The starting design is an antibody Fv modelled against a MarR family EPS-associated transcriptional regulator from Pseudomonadota. Every structure and binding verdict here comes from prediction, with nothing measured.

Target: MQDDIQFQVLRRLHETPDLSQRMLAKELGISLGSINYCFQALMEKGWLKVQNFSQSGHKLGYVYLLTPSGAAEKSKLTARFLKRKIKEYEALREEIDQLKEEVAPSQSSESAMKSSL

Starting design, numbered sequentially along each chain: VH: QVQLVQSGAEVKKPGASVKVSCKAFGYTFTSNVIHWVRQAPGQGLEWVGWISPSFGVTNYAQKFQGRVTMTRDTSISTAYMELSRLRSDDTAVYYCARADHKNFALDIWGQGTMVTVSS VL: DIQMTQSPSSVSASVGDRVTIACRASESINKGLNWYQQRPGKAPQLLIYAASNLQSGVPSRFSGSGSGTDFTLTINSLQPEDFATYYCQQDESVRNTFGGGTKLEIK

Structure prediction before any mutation:
């Protein structure tokens, strides 16, 4: 939960700083309370800050900005997340290859389907 | 100019599959969830599901579970909806629509894609 | 899934009339209710989001109200371009639901 959720939150907010917490909770499939807790934890770590916007003295909303420390941490988490996803992809590819062998034992063709995934 | 442009009309036989595309223009494709909504001739709107282009996460209406697959290709800003094991009551216009990232309401709609299922 | 019931299914009215359309949810959706207008042969267009907020570019004669389970769309001083079908939609749940629609016809 910690590294993966924190990475996904930091990445999504970097992409869309004014994304609502409600939308982010829906996209990640976790409770709004869990998202709020994650935001508080990231702000406590100094990786996010909130910035209020106003116009003519009326508050228009919030954005959540990555701090320099948050951007650095996002970069570290990006590398870890990518490494894990490559491992998952390679494992899935090998499983698909084995299933192709089992489905078509009389044929010598197999790898063209793997390259389209 | 923000818009969603869908693929052209399709005619299919029962039991086949159809894949409709939805290409985004004028905004960052991964910033917004994409919904699919269908409308049978003379009928109301029916929600099919949504996809988060950023995460690849999907949610489908219960009646479409097991028959619908939503995907996206972020390199060409395109979302897809594939419906399998088609039957005549799947005949409808299929819309894609963008959800606003703050309020979730569907603020931009594609032009619709007519899918006709007949023997 | 949350069921959305619209009433009436159709209404006949004259230019200048005030029209009210109702939408009821089978369970509380707080303010997670949107209204759409669809003209024949066209894609739907967003009118109202979060129960009462007017979408940019929508005329001020449209208004929405409600919270929880009971919602209304009101059109004050009906214009010729307002003859269309209106749909409510809940987005409070991860799985969205549309109402059955209300067709507004000229008298």
């Amino acid at each position: 939960m910690q590294d993966d959720i924190q990475f996904q939150v930091l990445r999504r907010l970097h992409e869309t700083p004014d994304l609502s917490q409600r939308m982010l909770a829906k996209e990640l499939g976790i409770s709004l309370g869990s998202i709020n807790y994650c935001f508080q934890a990231l702000m406590e770590k100094g990786w996010l800050k909130v910035q209020n916007f106003s116009q003519s003295g009326h508050k228009l909303g919030y954005v959540y900005l990555l701090t320099p420390s948050g951007a650095a941490e996002k970069s570290k988490l990006t590398a870890r997340f990518l490494k894990r996803k490559i491992k998952e992809y390679e494992a899935l590819r090998e499983e698909i290859d084995q299933l192709k062998e089992e489905v078509a034992p009389s044929q010598s063709s197999e790898s063209a389907m793997k390259s389209s995934l | 100019q923000v818009q969603l442009v869908q693929s052209g009309a399709e005619v299919k036989k029962p039991g086949a599959s159809v894949k409709v595309s939805c290409k985004a223009f004028g905004y960052t494709f991964t910033s917004n969830v994409i919904h699919w909504v269908r409308q049978a001739p003379g009928q109301g709107l029916e929600w099919v599901g949504w996809i988060s282009p950023s995460f690849g996460v999907t949610n489908y209406a219960q009646k479409f579970q097991g028959r619908v697959t939503m995907t996206r290709d972020t390199s060409i800003s395109t979302a897809y909806m594939e419906l399998s094991r088609l039957r005549s009551d799947d005949t409808a216009v299929y819309y894609c629509a963008r959800a606003d990232h703050k309020n979730f309401a569907l603020d931009i709609w594609g032009q619709g894609t007519m899918v006709t299922v007949s023997s | 899934d949350i069921q959305m019931t619209q009433s009436p299914s159709s209404v006949s009215a004259s230019v200048g009339d005030r029209v009210t359309i109702a939408c009821r949810a089978s369970e509380s959706i707080n303010k997670g209710l949107n209204w759409y207008q669809q003209r024949p042969g066209k894609a739907p267009q967003l009118l109202i989001y979060a129960a009462s907020n007017l979408q940019s570019g929508v005329p001020s004669r449209f208004s929405g109200s409600g919270s929880g389970t009971d919602f209304t769309l009101t059109i004050n001083s009906l214009q010729p371009e307002d003859f269309a079908t209106y749909y409510c939609q809940q987005d409070e749940s991860v799985r969205n639901t549309f109402g059955g629609g209300t067709k507004l016809e000229i008298k």

Heavy-chain F55 rests against target Q8, R12, L24, E27 and L28, while heavy-chain S52 hydrogen-bonds to E27. Heavy-chain H101 and K102 lie along the target loop from T16 to S20. Target K26 meets heavy-chain W50 and F104 and the backbone of light-chain residues 91 to 93. This design is the current lead until a candidate outranks it.

How do heavy-chain S31Q and light-chain D91E affect the predicted favourability of binding?

Result: It is essentially unaffected, and neither mutation is kept. Q31 retains the backbone hydrogen bond to target R12 and trades a bond to T16 for one to the E15 backbone. E91 adds salt bridges to target R22 and K26, and light-chain V94 now touches K26, yet these additions bring no net gain.

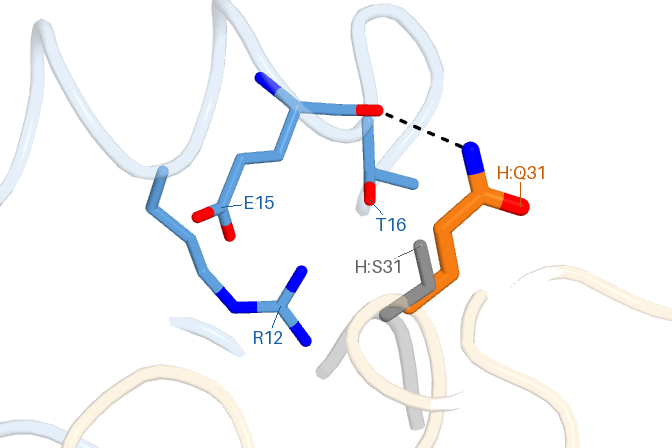
Heavy-chain S31Q near target R12, E15 and T16, with the old side chain gray, the new one orange and the target blue. Only one of the repeated predictions is pictured each time, with dashes for its possible hydrogen bonds; a bond that most other predictions lack is treated as absent in the text.

Would you expect heavy-chain F104E to loosen the binder's hold?

Result: No, the predicted hold tightens, and this candidate becomes the current lead. F104 lies against target M23 and K26; E104 still touches M23 and forms salt bridges with R22 and K26. A carboxylate probably suits this positively charged stretch of helix better than an uncharged ring.

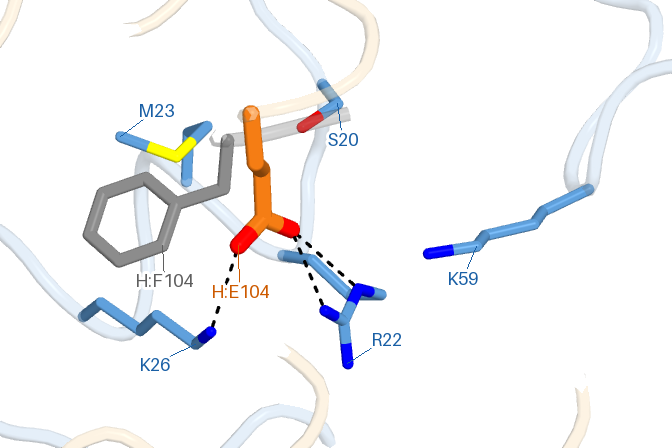
Heavy-chain F104E with target R22, M23 and K26.

Are heavy-chain W50E and V57R likely to strengthen binding?

Result: No, they are predicted to weaken it greatly. In the current lead, W50 contacts target K26 and V57 contacts target E27. The new charges look complementary, but the candidate cannot be placed reliably. Losing the broad tryptophan surface may matter, though neither mutation is tested alone.

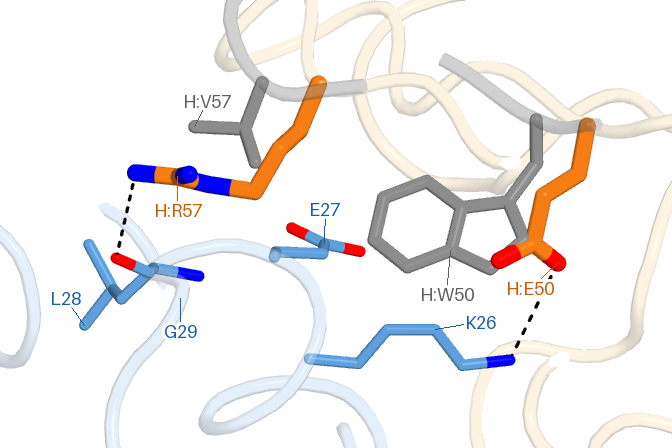
Heavy-chain W50E and V57R beside target K26 and E27.

Do heavy-chain S52N and H101P improve binding?

Result: No, predicted binding is far worse. S52 normally hydrogen-bonds to target E27, and H101 to target D18 and the S20 backbone. Proline lacks both the imidazole ring and a backbone NH, so it could disrupt the loop pairing. The new pose is uncertain, however, and the larger asparagine may also contribute.

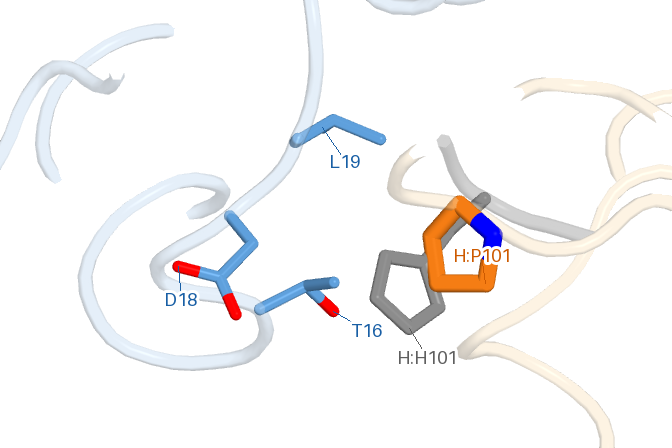
Heavy-chain H101P beside target T16, D18 and L19.

Do heavy-chain V33I and F55A impair binding?

Result: Yes, modelled binding is severely impaired. I33 keeps the valine's contacts with target M23 and E27, but A55 has no lasting contact with the patch the phenylalanine covers. Heavy-chain T30 also loses its hydrogen bond to target E15. The missing ring is the likelier cause, although this pair does not isolate it.

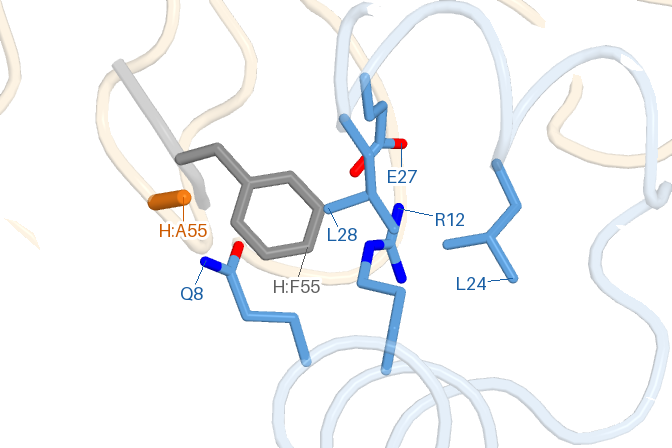
Heavy-chain F55A among target Q8, R12, L24, E27 and L28.

What do heavy-chain H101M and K102V do to the computed favourability of binding?

Result: It falls sharply. The mutations remove the histidine that hydrogen-bonds to target D18 and the lysine that forms a salt bridge with it. No dependable pose emerges, but nonpolar replacements would plausibly leave that aspartate short of partners.

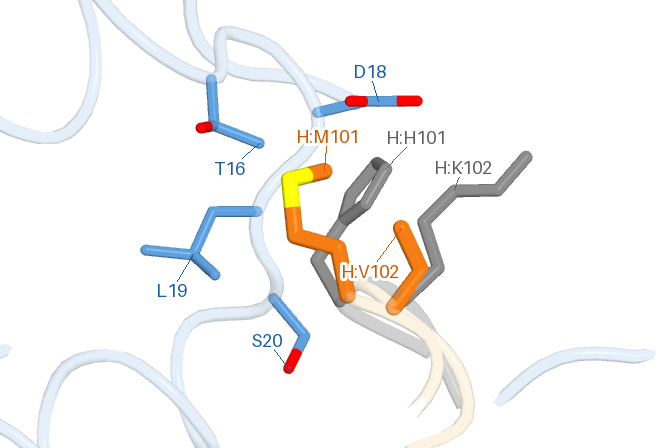
Heavy-chain H101M and K102V, overlaid on the earlier pose, with target T16, D18, L19 and S20.

Would you expect heavy-chain S52R to weaken the grip on the target?

Result: Yes, the predicted grip is much weaker. Serine fits against target E27 and hydrogen-bonds to it. Arginine could in principle pair with that glutamate, but this candidate has no trustworthy placement, suggesting too little room for a long side chain.

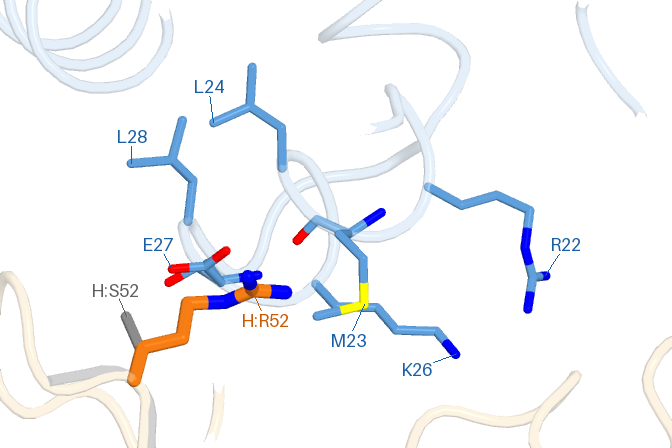
Heavy-chain S52R, overlaid on the earlier pose, near target M23, K26 and E27.

Is light-chain A50T likely to strengthen binding?

Result: No, it is predicted to be neutral and is not kept. Neither alanine nor threonine contacts the target consistently, so the added hydroxyl apparently finds no partner there.

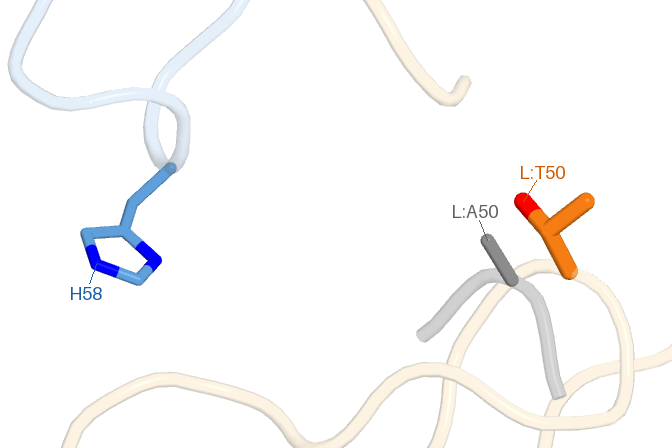
Light-chain A50T with target H58.

Does heavy-chain F55Y improve binding?

Result: No, it makes computed binding far worse. Tyrosine adds only a hydroxyl to the ring lying against the target patch around L28. Burying that polar group may be costly, but the candidate's pose is too uncertain to confirm this.

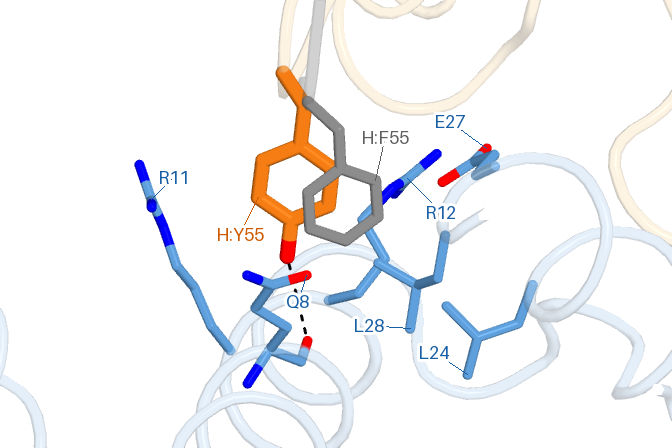
Heavy-chain F55Y among target Q8, R12, L24, E27 and L28.

Do heavy-chain F55D and light-chain N53I impair binding?

Result: Yes, predicted binding suffers badly, and the complex has no reliable arrangement. N53 has no stable target contact to lose, whereas D55 would put a negative charge near target E27 in place of a well-packed ring. That fits the other losses at position 55, though the mutations are not separated here.

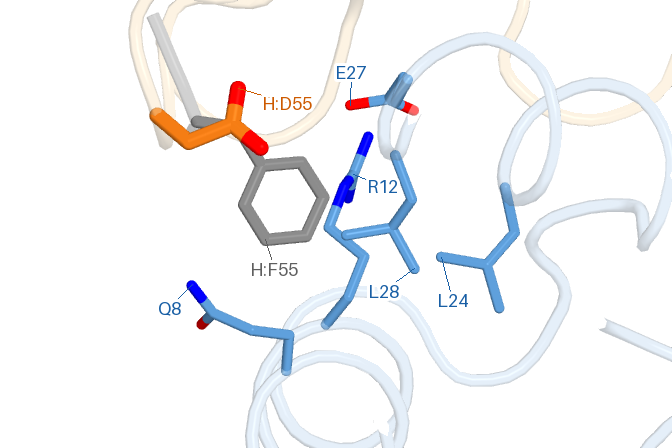
Heavy-chain F55D, overlaid on the earlier pose, with target R12, L24, E27 and L28.

How does light-chain Y49D affect the predicted favourability of binding?

Result: It stays about the same. This framework position makes no persistent target contact with either side chain, which probably explains the tolerance. The current lead still carries only heavy-chain F104E.

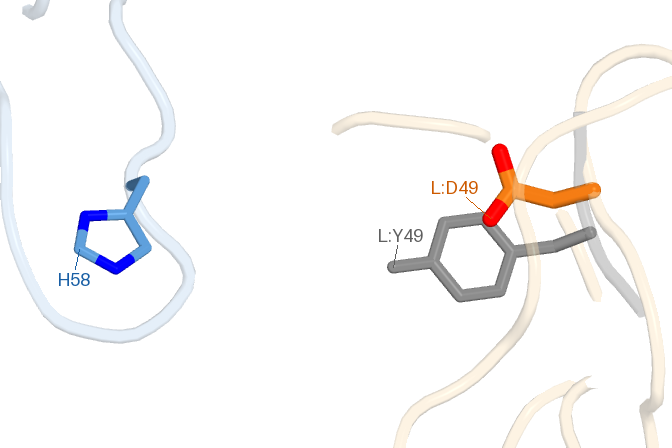
Light-chain Y49D with target H58.

Would you expect heavy-chain K102R and light-chain G32Y to loosen the hold?

Result: No, the modelled hold tightens, and both join the current lead. Y32 reaches target R22, where glycine offers no contact. R102 stays against target D18, though without the lysine's salt bridge in this model, and light-chain E92 loses its bridge to R22. The new tyrosine packing may outweigh these losses, but the gain belongs to the pair.

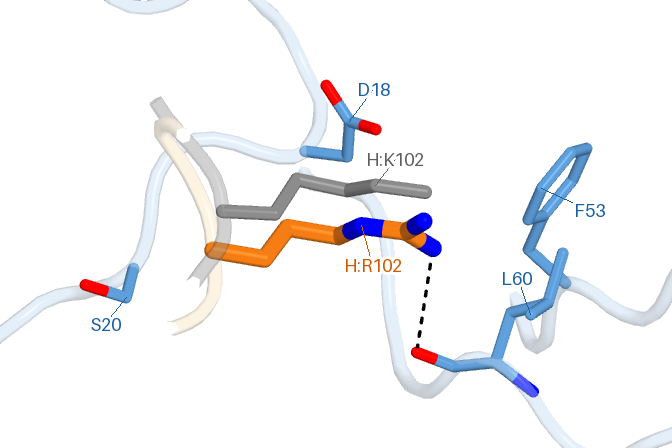
Heavy-chain K102R near target D18 and S20.

Is heavy-chain S54F likely to strengthen binding?

Result: Yes, stronger binding is predicted, and the mutation is carried forward. Serine touches target R12 and hydrogen-bonds to E15; phenylalanine spreads across R11, R12 and E15, while heavy-chain S31 picks up a bond to E15. The ring probably benefits from covering the hydrocarbon portions of these charged side chains.

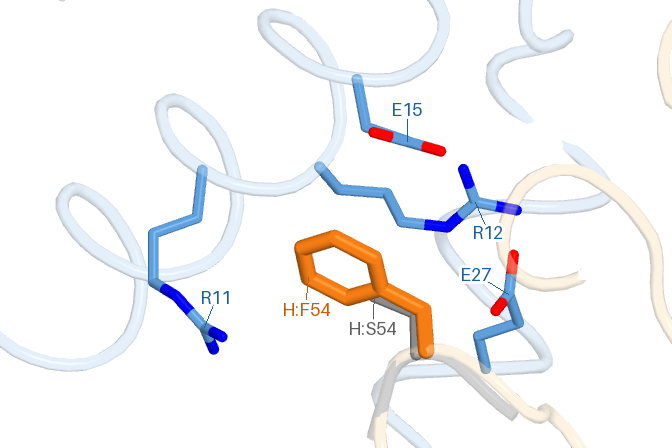
Heavy-chain S54F with target R11, R12 and E15.

Do heavy-chain S31G and light-chain D91Y improve binding?

Result: No, the prediction is roughly neutral, so the current lead stands. G31 gives up hydrogen bonds to target E15 and T16, and Y91 gives up the salt bridge to target R22. Both keep their backbone hydrogen bonds, which may matter more, since the earlier pair of mutations at these positions is also neutral.

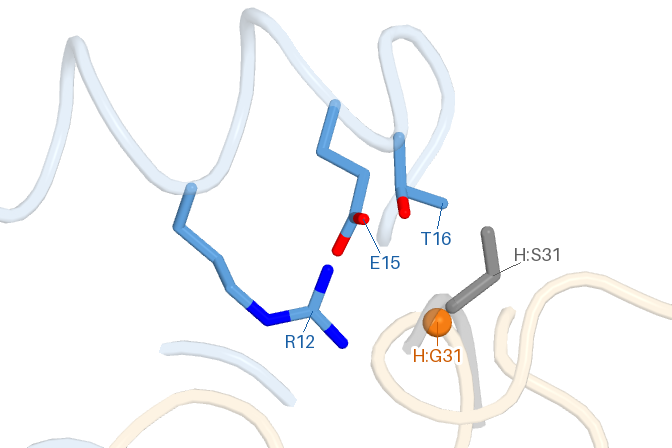
Heavy-chain S31G near target R12, E15 and T16.

Does light-chain N53Y impair binding?

Result: No, predicted binding is left intact, and the current lead is unchanged. Like asparagine, tyrosine here forms no lasting contact with the target.

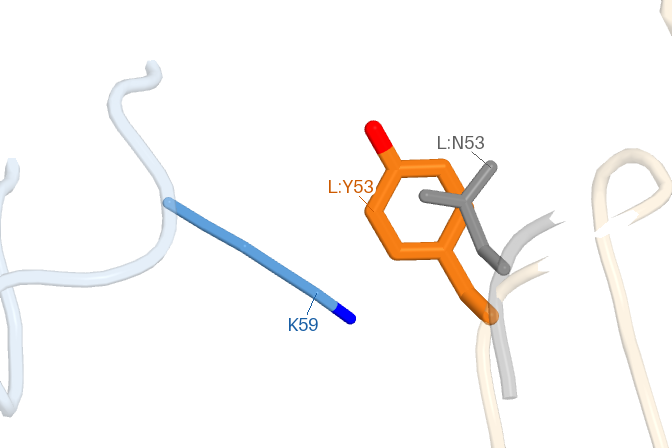
Light-chain N53Y with target K59.

The best design of the series carries heavy-chain S54F, K102R and F104E with light-chain G32Y. It ranks far above the start, and in its confidently predicted interface R102 does form a salt bridge with target D18.

Final design: VH: QVQLVQSGAEVKKPGASVKVSCKAFGYTFTSNVIHWVRQAPGQGLEWVGWISPFFGVTNYAQKFQGRVTMTRDTSISTAYMELSRLRSDDTAVYYCARADHRNEALDIWGQGTMVTVSS VL: DIQMTQSPSSVSASVGDRVTIACRASESINKYLNWYQQRPGKAPQLLIYAASNLQSGVPSRFSGSGSGTDFTLTINSLQPEDFATYYCQQDESVRNTFGGGTKLEIK

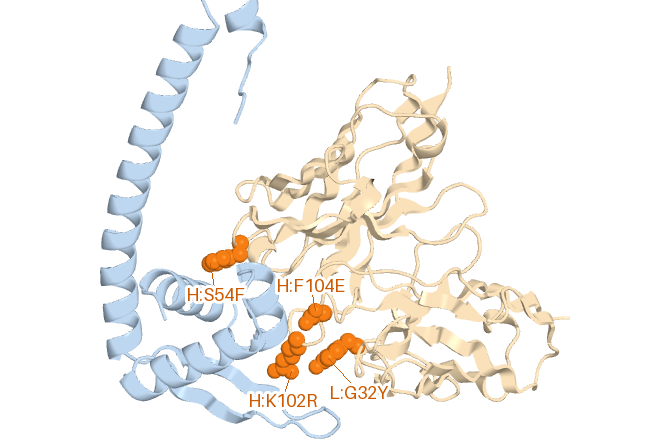
The final complex, with the target pale blue, the binder pale orange and the mutated side chains as orange spheres.

For this target, the predictions favour phenylalanines at heavy-chain 54 and 55 over the helical surface around target R12, and an acidic side chain at heavy-chain 104 facing target R22 and K26. They favour a small hydrogen-bonding residue at heavy-chain 52 beside target E27, and histidine followed by a basic residue at heavy-chain 101 and 102 along the target's D18 loop. Heavy-chain W50 and light-chain Y32 supply aromatic packing on target K26 and R22, although their support, like that for positions 101 and 102, comes from paired mutations.

The predictions argue against shrinking heavy-chain F55 or making it more polar, crowding heavy-chain 52, or stripping target D18 of polar partners. An opposite charge nearby is not sufficient reason to replace a residue that already fits. Little is gained from the side-chain swaps tried at heavy-chain 31 and light-chain 91, or at light-chain 49, 50 and 53, which lack steady target contact.